# Tuning a nanobody against a bacterial MEKHLA domain

The target, a bacterial MEKHLA domain-containing protein: MKQYPSPENGYLHEHADLLISSYQRLTGKKLIDSRHVDIGKALFDADFVVVSHGTESDPIFNYGNKSALKSFELSWSEFVALPSRKSAKPLDRDERQDLLARVTAFGFIDDYRGLRISSTGRTFWIENATVWNLIDNNGAFRGQAAMFKP

The starting nanobody: QVQLVESGGGLVQTGDSLRLSCAASGRTSSIYIMGWFRQAPGKERELVAAIATKPDYPYYADFAKGRFTISRDNAKNMLYLRMSSLKPEDTAVYYCAAKRRLGLPRLAGAYDYWGQGTQVTVSS

Co-folded model of the target and the binder:
Amino acid sequence: MKQYPSPENGYLHEHADLLISSYQRLTGKKLIDSRHVDIGKALFDADFVVVSHGTESDPIFNYGNKSALKSFELSWSEFVALPSRKSAKPLDRDERQDLLARVTAFGFIDDYRGLRISSTGRTFWIENATVWNLIDNNGAFRGQAAMFKP
Amino acid sequence: QVQLVESGGGLVQTGDSLRLSCAASGRTSSIYIMGWFRQAPGKERELVAAIATKPDYPYYADFAKGRFTISRDNAKNMLYLRMSSLKPEDTAVYYCAAKRRLGLPRLAGAYDYWGQGTQVTVSS
Repeated sequence: MKQYPSPENGYLHEHADLLISSYQRLTGKKLIDSRHVDIGKALFDADFVVVSHGTESDPIFNYGNKSALKSFELSWSEFVALPSRKSAKPLDRDERQDLLARVTAFGFIDDYRGLRISSTGRTFWIENATVWNLIDNNGAFRGQAAMFKP
Repeated sequence: QVQLVESGGGLVQTGDSLRLSCAASGRTSSIYIMGWFRQAPGKERELVAAIATKPDYPYYADFAKGRFTISRDNAKNMLYLRMSSLKPEDTAVYYCAAKRRLGLPRLAGAYDYWGQGTQVTVSS
């Protein structure tokens, strides 16, 4: 996904629905309160981070809500050009790869803890992060997503 | 419909090794995760190890790491648990289980199919 989330594209409504529906299907929990009329806007404006990447061999971020852009100190265009492996320090990249393989194999995990790095070199811990597979309505794997509190 | 039948339990001594087998039959292509659980008298059923099947990827409880190995033979529809360095604390009924959905492997309530169990007794 390449366009900045805005009213004109429904805040990337189709992708937001993929993130939200996959989360609920796998975890049994609601990512966004069902009272929201505009789930794309609600997700983009949420006070927790949501990021996702696609299915390529070196996946690139294809979504980050405002909280994610703030935490990683990146613009939208910079964020969706960033390989997701580069959001971790080099020492943690092997651990991150093992995490993604585990999530792929089992569908999700909800107790991840790891160290991330922003574009300015600032490190920050994520704790109790949920990482889940993105599965569309046809059952096709579309990538992986993570959610955490900043 | 999936049927699971365990075998290979018995009485062994501390330090011995033992391999449990689980034969799966029926509509096994629908299974995403298989696992071994155990239940000692007076205790709740607990995960020992699980394996995702597409592709195979193992997961172990902390007490099993380094001592137990889960594996399977997809062509024969068999699940195995090799247990080494057995201790009296490993005494339990061991159950084979399978689930049709991805999810956390440790949650027994999420497994759709269960075997009848096989007793493992480890003497001093």

The site lay where a target helix carrying Ala101, Arg102, Ala105 and Phe106 runs into a loop at Gly107 and Phe108. The nanobody surrounded Phe106 with all three binding loops, CDR1, CDR2 and CDR3. Residues are numbered sequentially along each chain, not by an antibody scheme. Every structure and outcome here is a computer prediction, not a measurement.

## 1. Position 102

The first variant put valine in place of the nanobody's Leu102, a CDR3 residue resting on target Phe106 and Gly107. The mutation was computed to be unfavorable. No reliable pose emerged, though the shorter valine may have lacked the necessary reach.

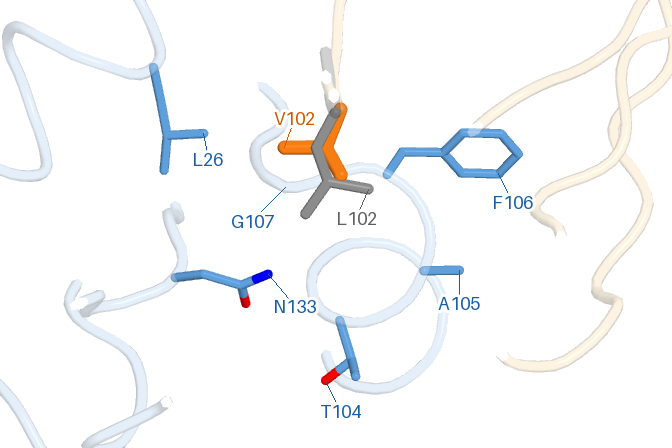
Valine in place of Leu102, overlaid on the lead's pose near target Phe106 and Gly107, with the old side chain gray, the new orange and the target blue. Each close-up shows one of several predicted models, with close polar atoms joined by dashes; the description keeps to bonds found in a majority of the models.

## 2. Positions 51 and 57

In CDR2, tyrosine replaced Ile51, which grazed target Phe106, and aspartate replaced Tyr57, which lay across target Ala101, Arg102, Ala105 and Phe106. The pair was computed to be unfavorable. The model found no dependable pose. Losing a broad ring against the helix could have hurt, but so could extra bulk at 51.

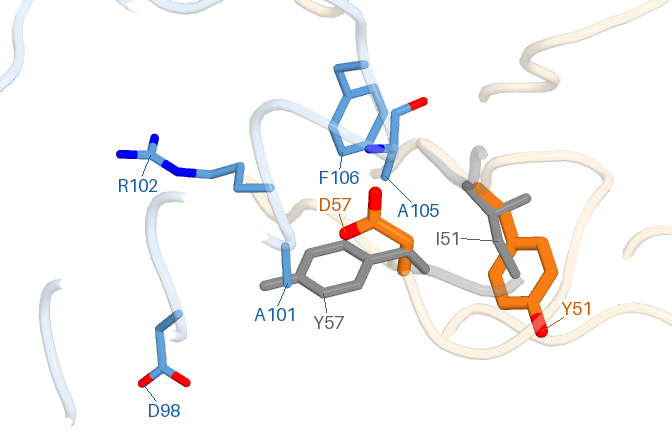
Aspartate in place of Tyr57 and tyrosine in place of Ile51, overlaid on the lead's pose beside target Arg102 and Phe106.

## 3. Position 102

Next came aspartate in place of the nanobody's Leu102, on target Phe106 and Gly107. The computed effect was unfavorable, and the pose was uncertain. A charged group probably made a poor partner for this nonpolar surface.

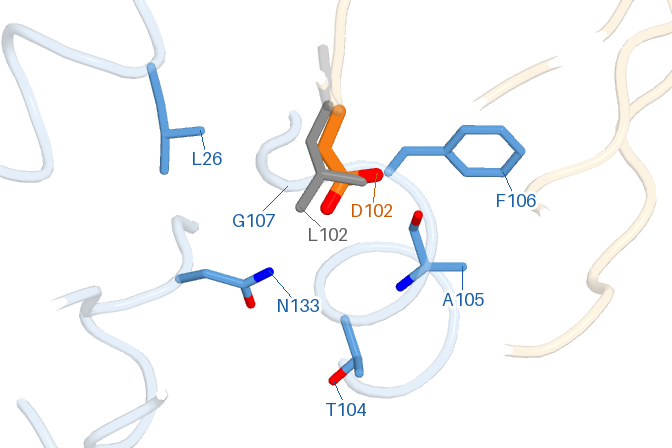
Aspartate in place of Leu102, overlaid on the lead's pose near target Phe106 and Gly107.

## 4. Positions 59 and 104

This variant had tryptophan in place of CDR2's Tyr59, which touched target Phe106, and threonine in place of CDR3's Leu104, which touched target Phe108. Together they were computed to be strongly favorable, and the variant became the current lead.

Trp59 spanned both phenylalanines. The nanobody's Thr104 kept Phe108, reached target Thr27 and formed a backbone-to-backbone hydrogen bond with target Leu26, while its Pro55 settled against target Thr104 and Ala105. The wider footprint plausibly explained the gain, but neither mutation could be credited alone.

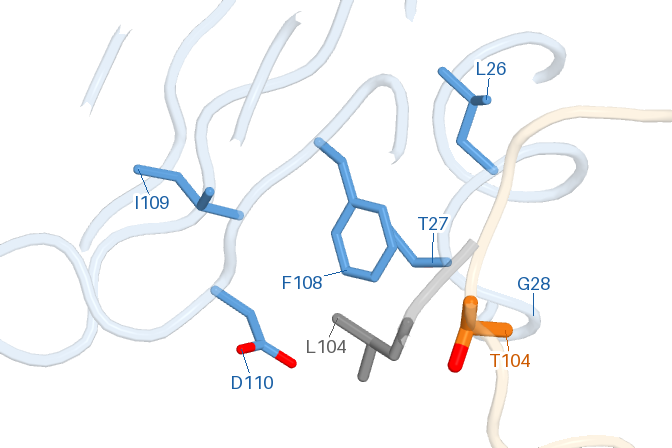
Threonine in place of Leu104, among target Leu26, Thr27 and Phe108.

## 5. Positions 57 and 58

Leucine took the place of the nanobody's Tyr57, which by now also hydrogen-bonded to target Asp98, and glutamate replaced Pro58, which brushed target Phe106. The result was computed to be strongly unfavorable.

The pose shifted. Glu58 made a hydrogen bond involving backbone with target Arg102, but the Asp98 bond vanished, and the nanobody's Ala52 and Pro55 lost contacts with the helix. Leucine cannot replace tyrosine's hydroxyl, and removing proline may have loosened CDR2.

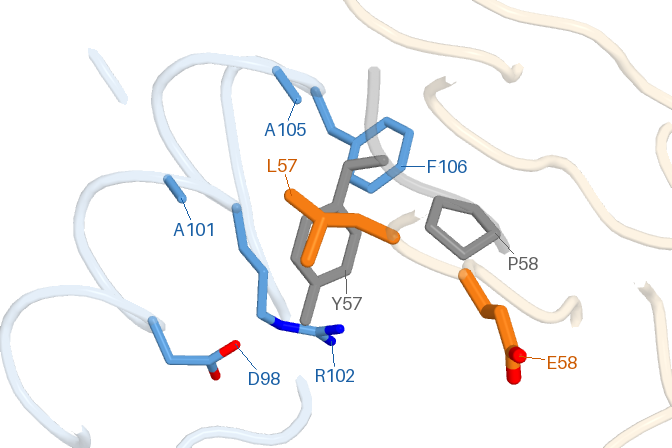
Leucine in place of Tyr57 and glutamate in place of Pro58, beside target Asp98, Arg102 and Phe106.

## 6. Positions 102 and 105

Within CDR3, asparagine replaced Leu102, on target Phe106 and Gly107, and tyrosine replaced Pro105, also on Phe106. This combination was computed to be unfavorable.

Asn102 lost Gly107. Tyr105 gained Phe108, but the nanobody's Trp59 lost it, and Pro55 left the helix. The new ring may have displaced an existing contact instead of adding one.

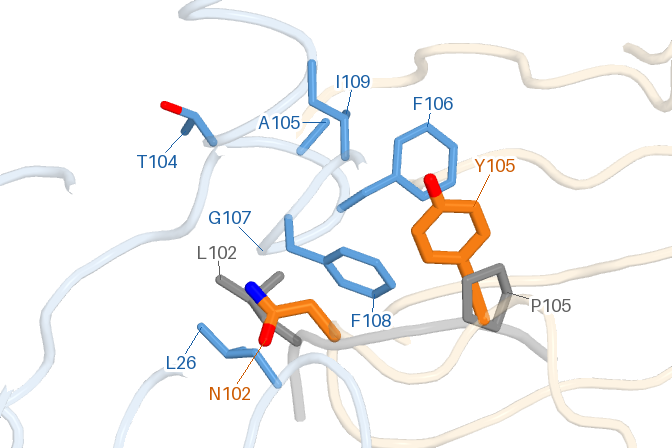
Asparagine in place of Leu102 and tyrosine in place of Pro105, near target Phe106, Gly107 and Phe108.

## 7. Position 103

Here isoleucine stood in place of CDR3's Gly103, whose backbone hydrogen-bonded to that of target Phe106. The mutation was computed to be highly unfavorable, leaving no trustworthy pose. Glycine permits backbone shapes that a branched residue resists, which may have mattered in this particular lead.

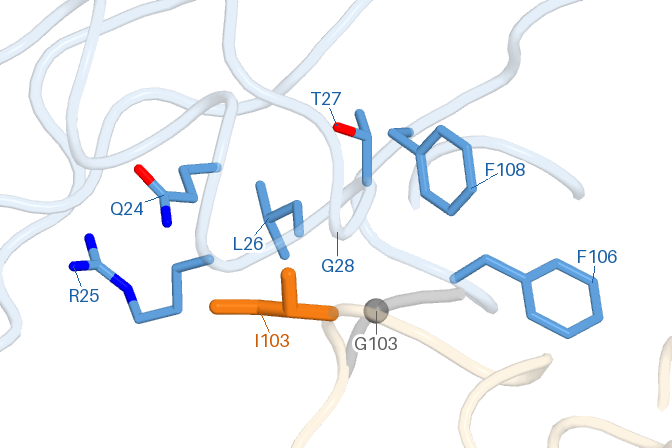
Isoleucine in place of Gly103, overlaid on the lead's pose near target Leu26 and Phe106.

## 8. Position 59

Leucine was tried in place of the nanobody's Trp59, which bridged target Phe106 and Phe108. The computed outcome was strongly unfavorable.

Leu59 reached only Phe106. The nanobody's Pro55 lost the helix, and Tyr57 traded Phe106 for target Ala105. This single mutation suggested that the large indole ring both covered the two phenylalanines and helped seat CDR2.

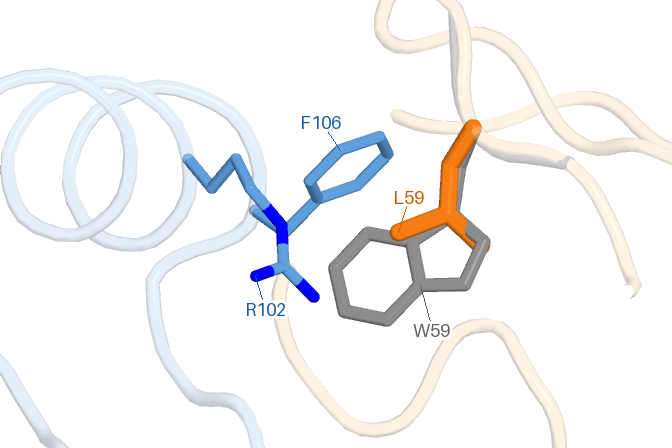
Leucine in place of Trp59, with the lead overlaid on the variant's pose near target Arg102 and Phe106.

## 9. Position 104

Aspartate went in place of the nanobody's Thr104, which bonded to the backbone of target Leu26 and touched Thr27 and Phe108. The mutation was computed to be favorable, making this the current lead.

Asp104 kept the backbone bond and Phe108, but lost Thr27 and sat near the like charge of target Asp110. In CDR2, Tyr57 gained target Ala105 while Pro55 lost the helix. These contacts did not explain the improvement.

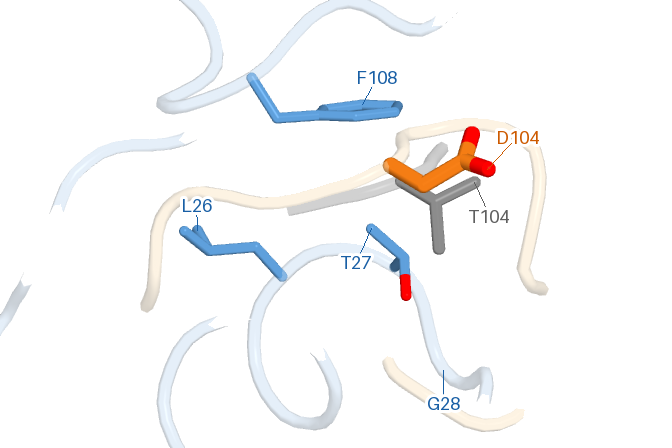
Aspartate in place of Thr104, beside target Leu26, Thr27 and Phe108.

## 10. Positions 32 and 103

This variant combined arginine in place of CDR1's Tyr32, which had no steady target contact, with isoleucine in place of Gly103, the CDR3 backbone partner of target Phe106. The pair was computed to be favorable and was carried forward as the current lead.

Arg32 made no steady contact either. Ile103 gave up the hydrogen bond and lightly touched target Arg25 through Gly28. The nanobody's Leu102 traded target Gly107 for Leu26, Asp104 picked up Thr27, and Pro55 regained Ala105. The isoleucine that had fared badly in variant 7 was thus accommodated, perhaps because Asp104 or Arg32 altered how CDR3 sat.

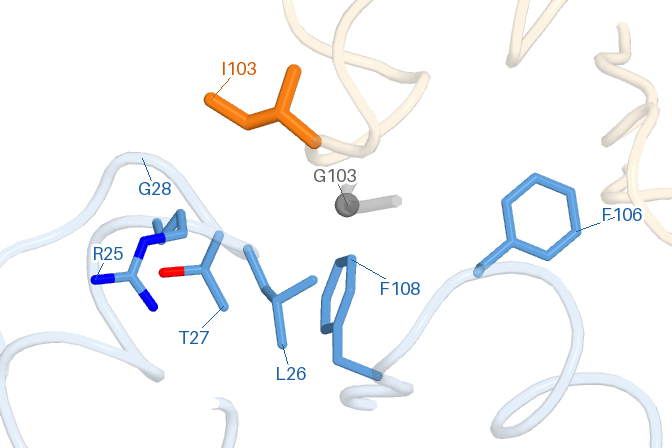
Isoleucine in place of Gly103, near target Arg25, Leu26, Thr27 and Gly28.

## 11. Positions 58 and 104

Leucine replaced the nanobody's Pro58, at the edge of target Phe106, and phenylalanine replaced Asp104, which met target Leu26, Thr27 and Phe108. The pair was computed to be very unfavorable. Without a credible pose, crowding at 104 and a loosened CDR2 both remained possible causes.

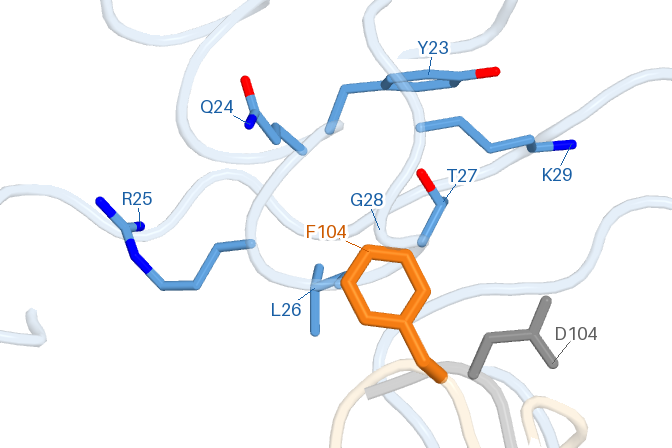
Phenylalanine in place of Asp104, overlaid on the lead's pose near target Leu26, Thr27 and Gly28.

## 12. Positions 59 and 104

Tyrosine returned in place of the nanobody's Trp59, on target Phe106 and Phe108, with alanine in place of Asp104, beside target Leu26 and Thr27. The computed effect was strongly unfavorable, and the pose could not be established. A smaller ring at 59 fitted the lesson of variant 8, although alanine may have shared the blame.

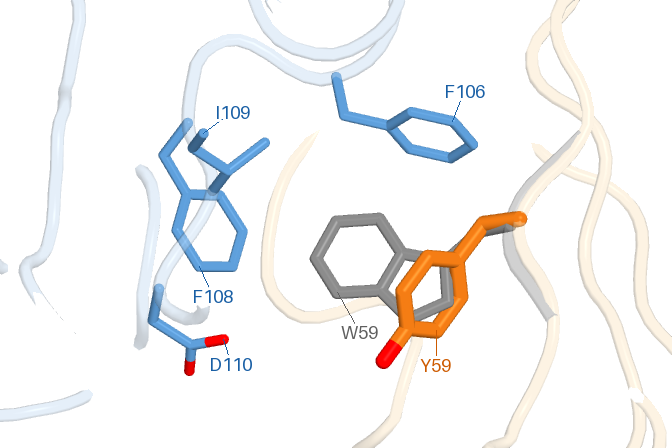
Tyrosine in place of Trp59, overlaid on the lead's pose near target Phe106 and Phe108.

## 13. Positions 55 and 102

Leucine replaced CDR2's Pro55, on target Ala105, and arginine replaced CDR3's Leu102, between target Leu26 and Phe106. These mutations were computed to be unfavorable.

Leu55 touched target Thr104 instead. The nanobody's Arg102 kept Phe106 and hydrogen-bonded to that threonine's backbone, but lost Leu26. The new bond apparently did not repay the altered packing.

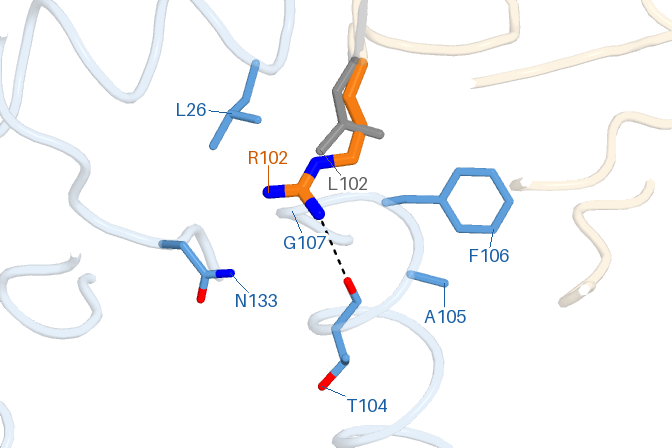
Arginine in place of Leu102, near target Leu26, Thr104 and Phe106.

## 14. Positions 103 and 104

In CDR3, alanine replaced Ile103, which skimmed target Arg25 through Gly28, and asparagine replaced Asp104, which bonded to target Leu26 and lay near Asp110. The variant was computed to be strongly unfavorable.

Asn104 removed the like-charge pairing and added a hydrogen bond to the backbone of target Thr27. Ala103 made only faint contacts, and the nanobody's Leu102 lost target Leu26. That loss may have mattered, but the contacts hardly accounted for so large a drop.

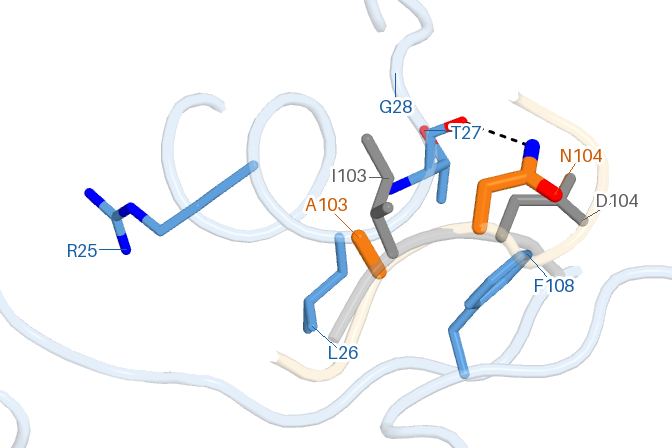
Asparagine in place of Asp104 and alanine in place of Ile103, near target Leu26, Thr27 and Phe108.

## 15. Positions 55 and 101

Leucine in place of CDR2's Pro55, on target Ala105, was paired with lysine in place of CDR3's Arg101, which grazed target Arg25. The computed result was unfavorable.

Leu55 again traded Ala105 for target Thr104, and Lys101 made no steady contact. Together with variant 13, this suggested that compact proline suited the helix better, though Leu55 was never tested alone.

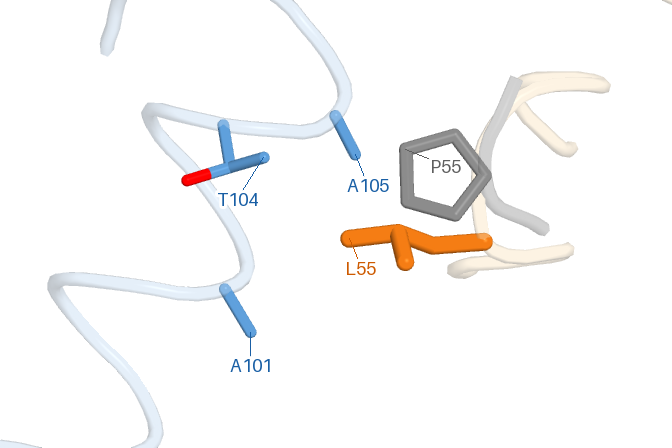
Leucine in place of Pro55, beside target Ala101, Thr104 and Ala105.

## What this target wants

The best design was variant 10: QVQLVESGGGLVQTGDSLRLSCAASGRTSSIRIMGWFRQAPGKERELVAAIATKPDYPWYADFAKGRFTISRDNAKNMLYLRMSSLKPEDTAVYYCAAKRRLIDPRLAGAYDYWGQGTQVTVSS

It carried Arg32, Trp59, Ile103 and Asp104, and was computed to be far more favorable than the start, with a confidently modelled interface.

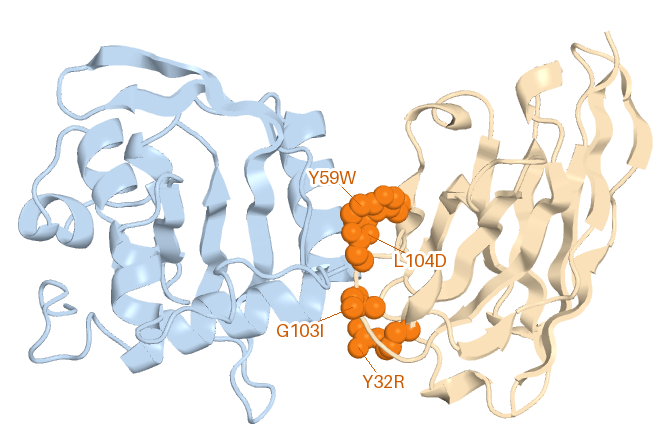
The final complex, with the target pale blue, the nanobody pale orange and the mutated side chains as orange spheres.

The predictions favored a largely nonpolar enclosure for target Phe106, built from the nanobody's Ile33, Ala52, Trp59, Leu102 and Pro105. Position 59 preferred a large aromatic side chain that also reached target Phe108, and position 102 a leucine. Along the helix, the best design kept proline at 55 and tyrosine at 57, whose hydroxyl could bond to target Asp98.

At the edge of the site, the nanobody's position 104 did best with aspartate, its backbone bonded to target Leu26, while its Arg106 formed a salt bridge with target Asp110. Isoleucine at 103 was favored only in the company of Arg32 and Asp104.

The predictions argued against shrinking Trp59 or putting shorter or polar residues at 102. Replacing Tyr57, the interface prolines or Asp104 also looked risky, though those mutations were tested only in pairs.